# Fitting a minibinder to an Opitutae peptidase domain protein

How does a small protein grip a surface that is part greasy and part polar? Our site, on a Peptidase S24/S26A/S26B/S26C domain-containing protein from Opitutae, combines a helix bearing tryptophan and acidic residues with strands offering nonpolar side chains and backbone hydrogen bonds. A binder must displace water from both and repay the cost. Every structure and binding outcome here is computed, and none is measured.

The target: MQRRVWQYLGLVSVLLVSAAARDEADSWIRGVYTGESPRPVLATEPEAWQQASRIADHTPGAFVLVGTGRSMQPLYASGTIMVLRQLPYGQLKRGQTVLYRNQQNKIVAHVLVAKARDGWRARGLNNGIHDMEPVQSDNLVGVVIAAYKPVTRAPSGTLATLRRPKPRTEN

The starting 76-residue binder: SIFSEIIEVITRFPDIFLEIILRQWKKAVEKGIISDDRPEKVKEILKELKENPDKDKEERKKKNQELKKLLLQVEI

Folding the sequences together gives this model.
Amino acid sequence: MQRRVWQYLGLVSVLLVSAAARDEADSWIRGVYTGESPRPVLATEPEAWQQASRIADHTPGAFVLVGTGRSMQPLYASGTIMVLRQLPYGQLKRGQTVLYRNQQNKIVAHVLVAKARDGWRARGLNNGIHDMEPVQSDNLVGVVIAAYKPVTRAPSGTLATLRRPKPRTEN
Amino acid sequence: SIFSEIIEVITRFPDIFLEIILRQWKKAVEKGIISDDRPEKVKEILKELKENPDKDKEERKKKNQELKKLLLQVEI
Repeated sequence: MQRRVWQYLGLVSVLLVSAAARDEADSWIRGVYTGESPRPVLATEPEAWQQASRIADHTPGAFVLVGTGRSMQPLYASGTIMVLRQLPYGQLKRGQTVLYRNQQNKIVAHVLVAKARDGWRARGLNNGIHDMEPVQSDNLVGVVIAAYKPVTRAPSGTLATLRRPKPRTEN
Repeated sequence: SIFSEIIEVITRFPDIFLEIILRQWKKAVEKGIISDDRPEKVKEILKELKENPDKDKEERKKKNQELKKLLLQVEI
């Protein structure tokens, strides 16, 4: 007679698949894969700067910027403190958020959608179409490796619960 | 230069938050990511901090937050 071990293996397999499917769905925002883009950590502004600066000071090629604008909503809202790292073009991955300079010499922070013959296709999450310009080795500025969303006051001991959307509960 | 003005403010009124921002700003300028020539608002805030050393802690915190926005901000 078979042991109950196979029942536990079956239950674990179902649970692992369900958790992986939920995590993979959360990586997709407005039809764009963002799984290689860090989720912003909620912190008070002093904590956010201290943590971002610590990463940047201890990571080769890293630096900090503050992003403004709407093109990366809802992932990166205006005022997001971003830690960037200069990385080789050949290390870029789909779903990373990169900074690159466009032909107007302006910095653009968008998600890498697909690699094409002329470079990477990038797109802002709040944009209707991908960017017309490719991301290439000569216009790449950096890759987002950490992000912080400043809040006026973080309640003690609740930062982990604030990172998860609360389900709407209406009777 | 604007670096000299920021260092003068920090030396008179040490602020770890502003020191962090200045260090990260200097890195970004050295990497050629942002210009070290910033708008009149930055100069205005530095002048105000220099001339009004007795401002209360909350006003200084607001001005330091304004500096961080103007020094490291990029439109995305």

Substitutions are always in the binder. Each design is built from and compared with the reference, the best design so far.

## Threonine in place of Asn52

Is threonine at this loop position harmful or helpful? Neither, the prediction suggests. Neither side chain keeps in touch with the target, which probably explains the indifference. The starting binder remains the reference.

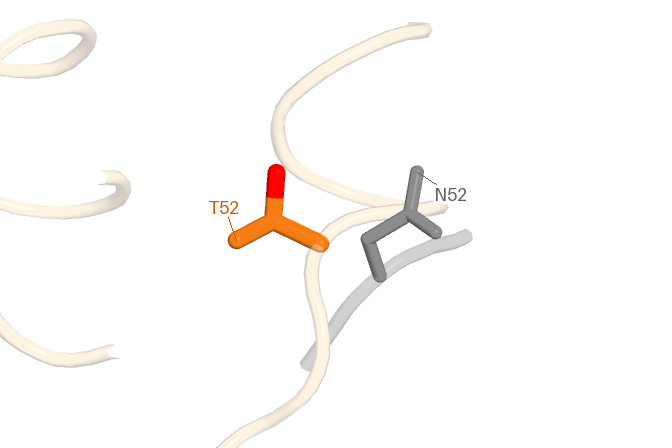
Threonine in place of Asn52, with the old binder overlaid on the new pose and no target residue near enough to draw; close-ups show old side chains gray, new ones orange and target residues blue. Each close-up shows one of several predicted models, with close polar atoms joined by dashes; a bond that most other predictions lack is treated as absent in the text.

## Tyrosine in place of Phe17

Is binding stronger or weaker with tyrosine here? It is predicted to be about equal, so phenylalanine stays. On the binder's second helix, Phe17 rests against the target's Pro46 and Trp49. Tyrosine adds a hydroxyl and keeps only Pro46, apparently at little cost.

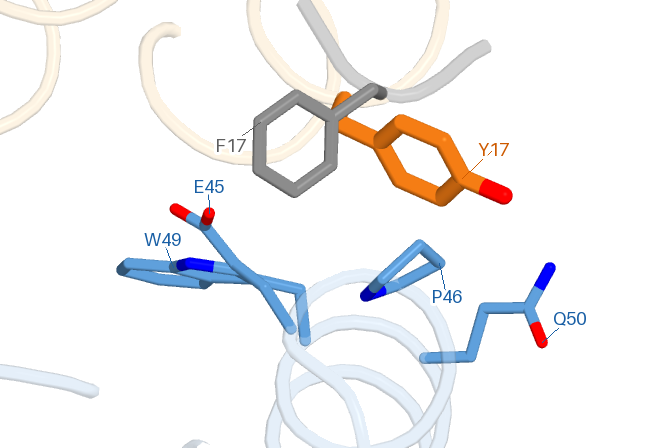
Tyrosine in place of Phe17, beside target Glu45, Pro46, Trp49 and Gln50.

## Proline in place of Leu72

Would the binder do better or worse with proline in this loop? Predicted binding is similar, and leucine stays. Leu72 touches the target's Trp49 and shares a backbone hydrogen bond with its Val66. Proline preserves both and also reaches target Leu65, so its compact nonpolar ring seems an adequate substitute.

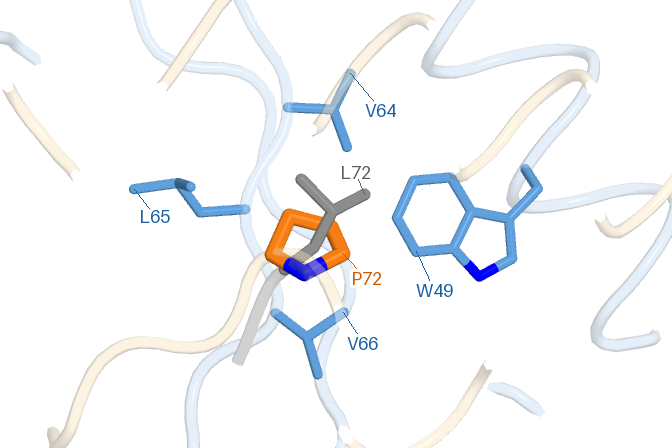
Proline in place of Leu72, beside target Trp49, Val64, Leu65 and Val66.

## Alanine in place of Gly32

What change in binding should we expect from alanine? None, so the reference stands. The backbone of loop residue Gly32 hydrogen-bonds to the target's Arg101, whereas alanine only grazes it. That bond appears dispensable, perhaps because the binder's Ile33 also holds this arginine.

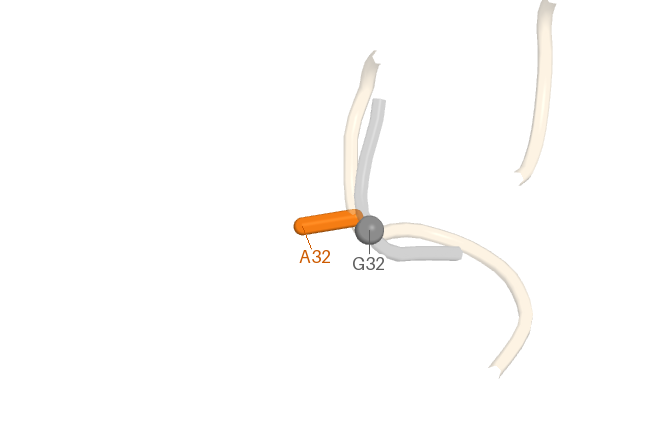
Alanine in place of Gly32, with no target residue near enough to draw.

## Serine in place of Gln65

How does the serine design fare against the reference? About equally in the prediction, so glutamine stays. From the binder's fourth helix, either polar side chain merely brushes the target's Glu45, leaving little to lose by shortening it.

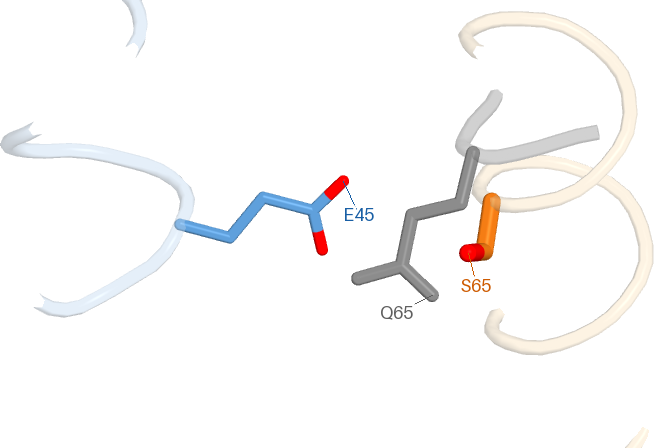
Serine in place of Gln65, beside target Glu45.

## Proline in place of Ile34

Briefly, what does proline here do to binding? It impairs predicted binding, and isoleucine stays. Ile34 lies against the target's Leu65. Proline gives up that contact, and the neighboring Ile33 loses its backbone hydrogen bond to target Arg101. Proline's restricted backbone may bend this loop unfavorably.

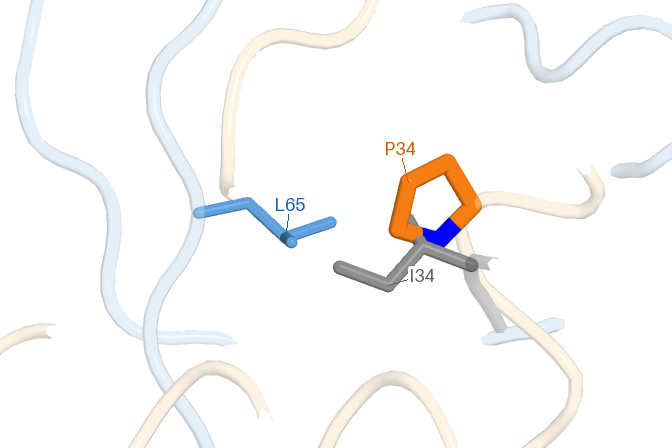
Proline in place of Ile34, beside target Leu65.

## Isoleucine in place of Asn64

Is isoleucine on the fourth helix harmful or helpful? Helpful, according to the prediction, and this design becomes the reference. Neither residue holds a contact with the target, so any benefit is presumably indirect. Elsewhere, binder Phe17, Lys27 and Leu72 gain contacts with target Gln50, Phe63 and Leu65, respectively. Isoleucine may steady the helix, though the contacts cannot establish that.

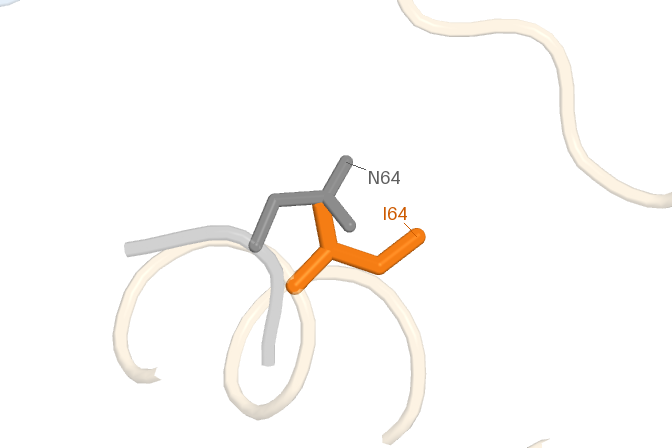
Isoleucine in place of Asn64, with no target residue near enough to draw.

## Serine in place of Glu75

Stronger or weaker with serine in the binder's terminal strand? Weaker, as modelled, so glutamate stays. Glu75 only skims the target's Thr68 and Ile107, and serine adds equally faint contacts with its Val108 and Ala109. Binder Ile33 also leaves target Leu65, but these shifts do not clearly explain the decline.

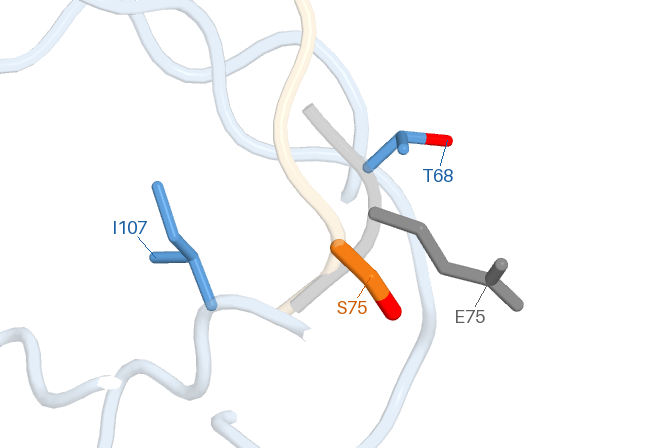
Serine in place of Glu75, beside target Thr68 and Ile107.

## Glutamine in place of Ile76

Would the binder do better or worse ending in glutamine? Worse, the prediction says, so isoleucine stays. Ile76 nestles against the target's Gly67, Met82 and Ala109. Glutamine keeps Gly67 and the backbone pairing with target Thr68, but trades Met82 and Ala109 for contacts with Thr68, Ser71 and Met72. A polar amide probably replaces that hydrophobic fit poorly.

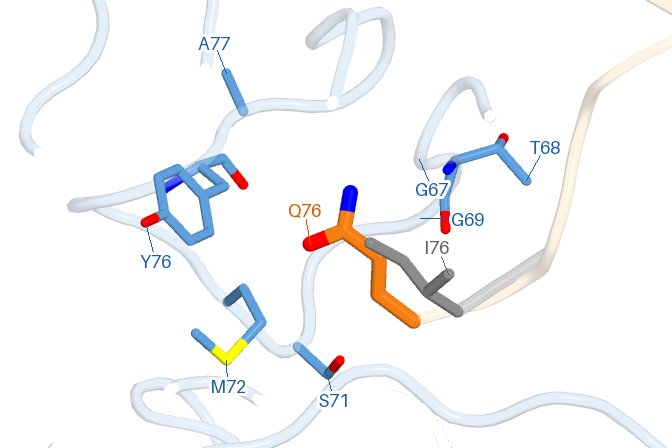
Glutamine in place of Ile76, with target residues including Gly67, Thr68, Ser71 and Met72.

## Leucine in place of Phe17 and glutamate in place of Gln73

What word describes the predicted effect of this pair? Improvement, and a large one, so both enter the reference. Phe17 by now touches the target's Pro46 and Gln50, whereas leucine meets its Trp49, as binder Ile20 now also does. In the binder's strand, glutamate keeps the contact Gln73 has with target Thr68 and adds Val66. Binder Gln65 also gains a hydrogen bond to target Glu45.

Leucine may let the helix settle differently around the tryptophan, but neither substitution is tried alone, so we cannot divide the credit.

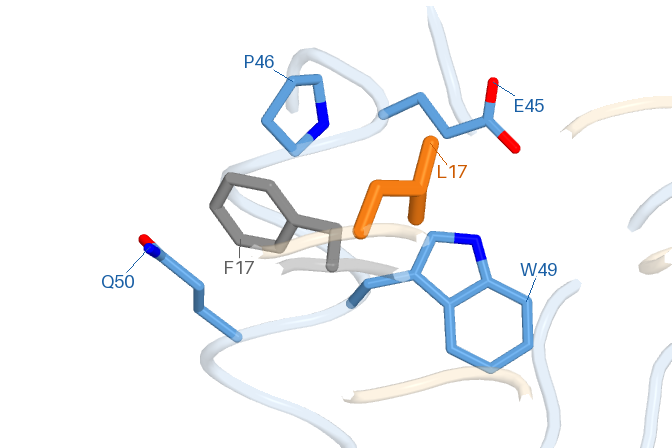
Leucine in place of Phe17, beside target Glu45, Pro46, Trp49 and Gln50.

## Methionine in place of Lys31

How does methionine, late in the second helix, fare against the reference? Better in the prediction, and it is carried forward. Lys31 lies against the target's Gly61 and Phe63; methionine keeps both and adds Gln86. It offers similar reach without a charge, which plausibly suits an aromatic neighbor. Binder Leu17 and Ile21 also gain contacts along the target helix.

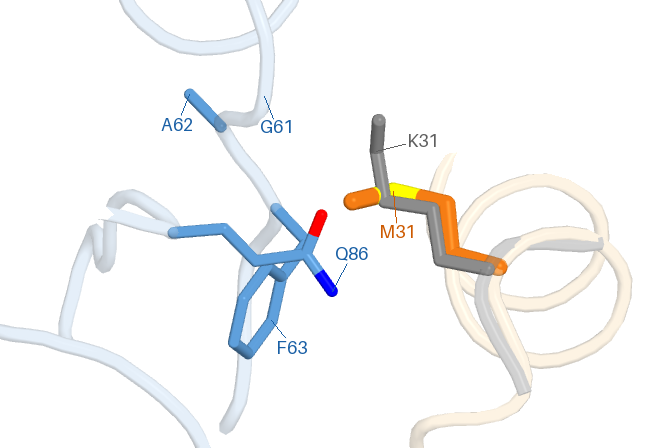
Methionine in place of Lys31, beside target Gly61, Ala62, Phe63 and Gln86.

## Phenylalanine in place of Leu72

Briefly, what does phenylalanine here do to binding? It severely impairs predicted binding, and leucine stays. The ring retains leucine's contacts with target Trp49 and Leu65 and adds Val64 and Val66, but the backbone hydrogen bond to Val66 disappears. Leucine and proline both keep that bond, suggesting that extra bulk pries the backbones apart.

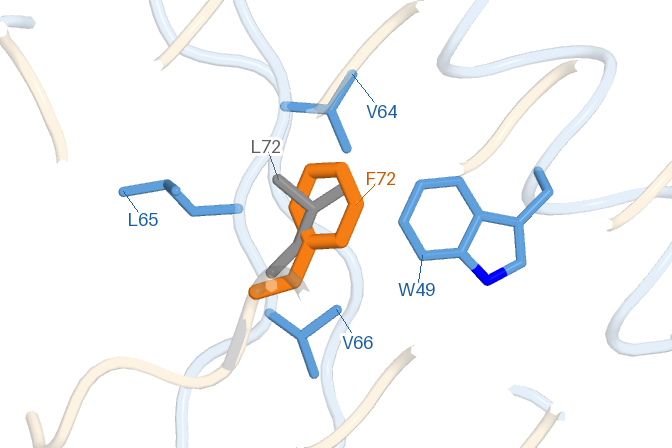
Phenylalanine in place of Leu72, beside target Trp49, Val64, Leu65 and Val66.

## Leucine in place of Ile21

Is this exchange of isomers harmful or helpful? It is predicted to be harmful, so isoleucine stays. Both touch the target's Trp49 from the second helix, but with leucine, binder Leu17 loses target Glu45. Moving the side chain's branch may subtly alter how the helix sits.

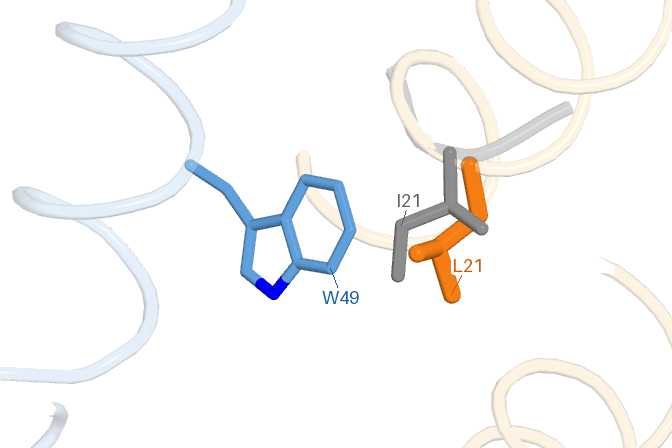
Leucine in place of Ile21, beside target Trp49.

## Valine in place of Leu18

Stronger or weaker with valine in the second helix? Predicted binding is weaker, and leucine stays. Neither residue maintains contact with the target. Elsewhere contacts come and go, with binder Leu72 leaving target Leu65. Valine is smaller and less suited to helices, so the cost may lie within the binder's fold.

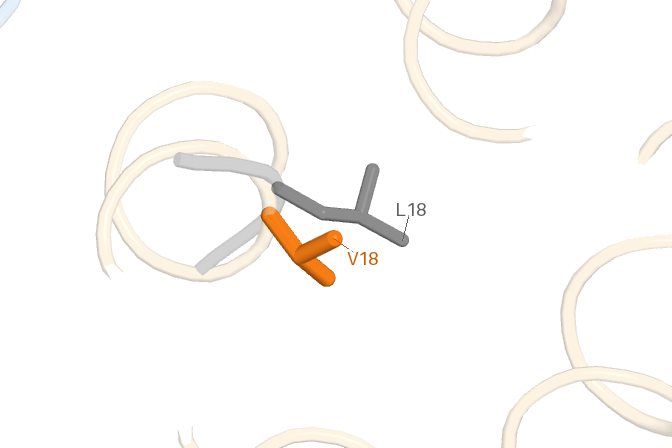
Valine in place of Leu18, with no target residue near enough to draw.

## Glutamate in place of Lys27

Would the binder do better or worse with this charge reversed? Neither; predicted binding is similar, and lysine stays. From the second helix, Lys27 hydrogen-bonds to the backbone of the target's Ala56 and Ala62, while glutamate makes no lasting contact. Those bonds may be worth little more than the bonds to water they replace.

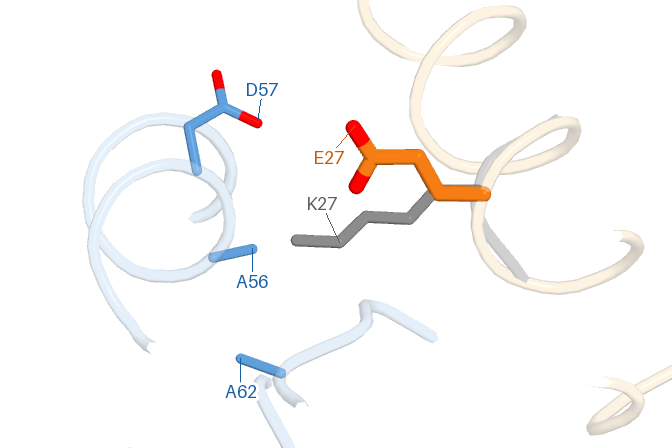
Glutamate in place of Lys27, beside target Ala56, Asp57 and Ala62.

## Glutamine in place of Ile33

What is the predicted consequence of glutamine in this loop? Decline, and a steep one, so isoleucine stays. Ile33 sits against the target's Phe63 and Val141, its backbone bonded to Arg101. Glutamine retains all this and adds target Gln86, but burying an amide against nonpolar groups probably costs more than it returns.

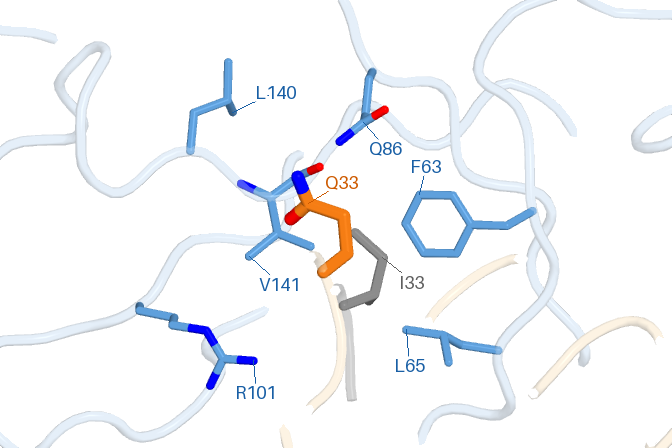
Glutamine in place of Ile33, with target residues including Phe63, Gln86, Arg101 and Val141.

## Methionine in place of Ile33

How does methionine at this position fare against the reference? Worse in the prediction, though less drastically than glutamine, and isoleucine stays. Methionine likewise keeps isoleucine's contacts and adds target Gln86. Since it is nonpolar and still falls short, isoleucine's compact, branched shape probably matters too.

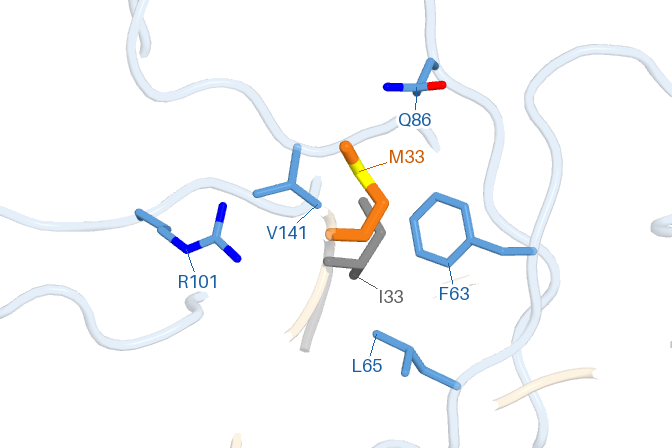
Methionine in place of Ile33, beside target Phe63, Leu65, Gln86, Arg101 and Val141.

## What this target wants

The best design carries Leu17, Met31, Ile64 and Glu73. Its interface is confidently modelled, and it is predicted to bind far better than the starting binder.

Its sequence: SIFSEIIEVITRFPDILLEIILRQWKKAVEMGIISDDRPEKVKEILKELKENPDKDKEERKKKIQELKKLLLEVEI

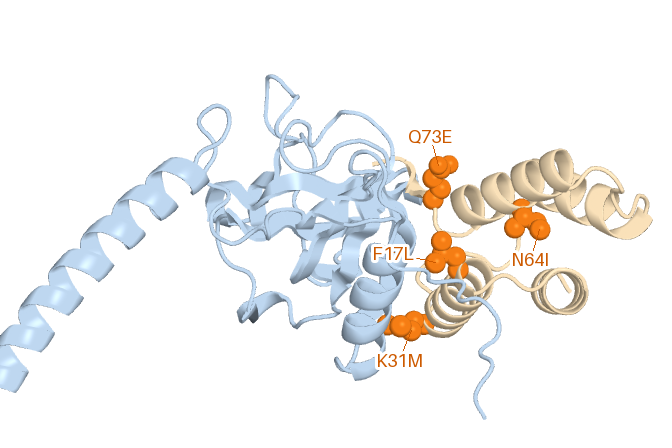
The final complex, with the target pale blue, the binder pale orange and side chains that differ from the start as orange spheres.

Along the target helix, the predictions favor aliphatic side chains: binder Leu17, gained together with Glu73, by Pro46, and Ile20 and Ile21 against Trp49. Binder Arg23 and Gln24 supply polar partners for target Ser53 and Asp57, though neither is varied here. Around target Phe63, the predictions favor uncharged Met31 and branched Ile33, with Ile34 preserved beside them.

At the binder's tail, they favor a modest nonpolar residue at 72, backbone pairing from Leu72, Val74 and Ile76 to target Val66 and Thr68, and a hydrophobic side chain at 76. Leu18, Ile64 and Glu75 are also preferred despite little or no direct contact.

The predictions argue against a bulky ring at binder position 72, proline at 34, and glutamine at 33 or 76. Extra contacts seem to be poor compensation for disturbing the backbone pairing or putting a polar group on a hydrophobic patch.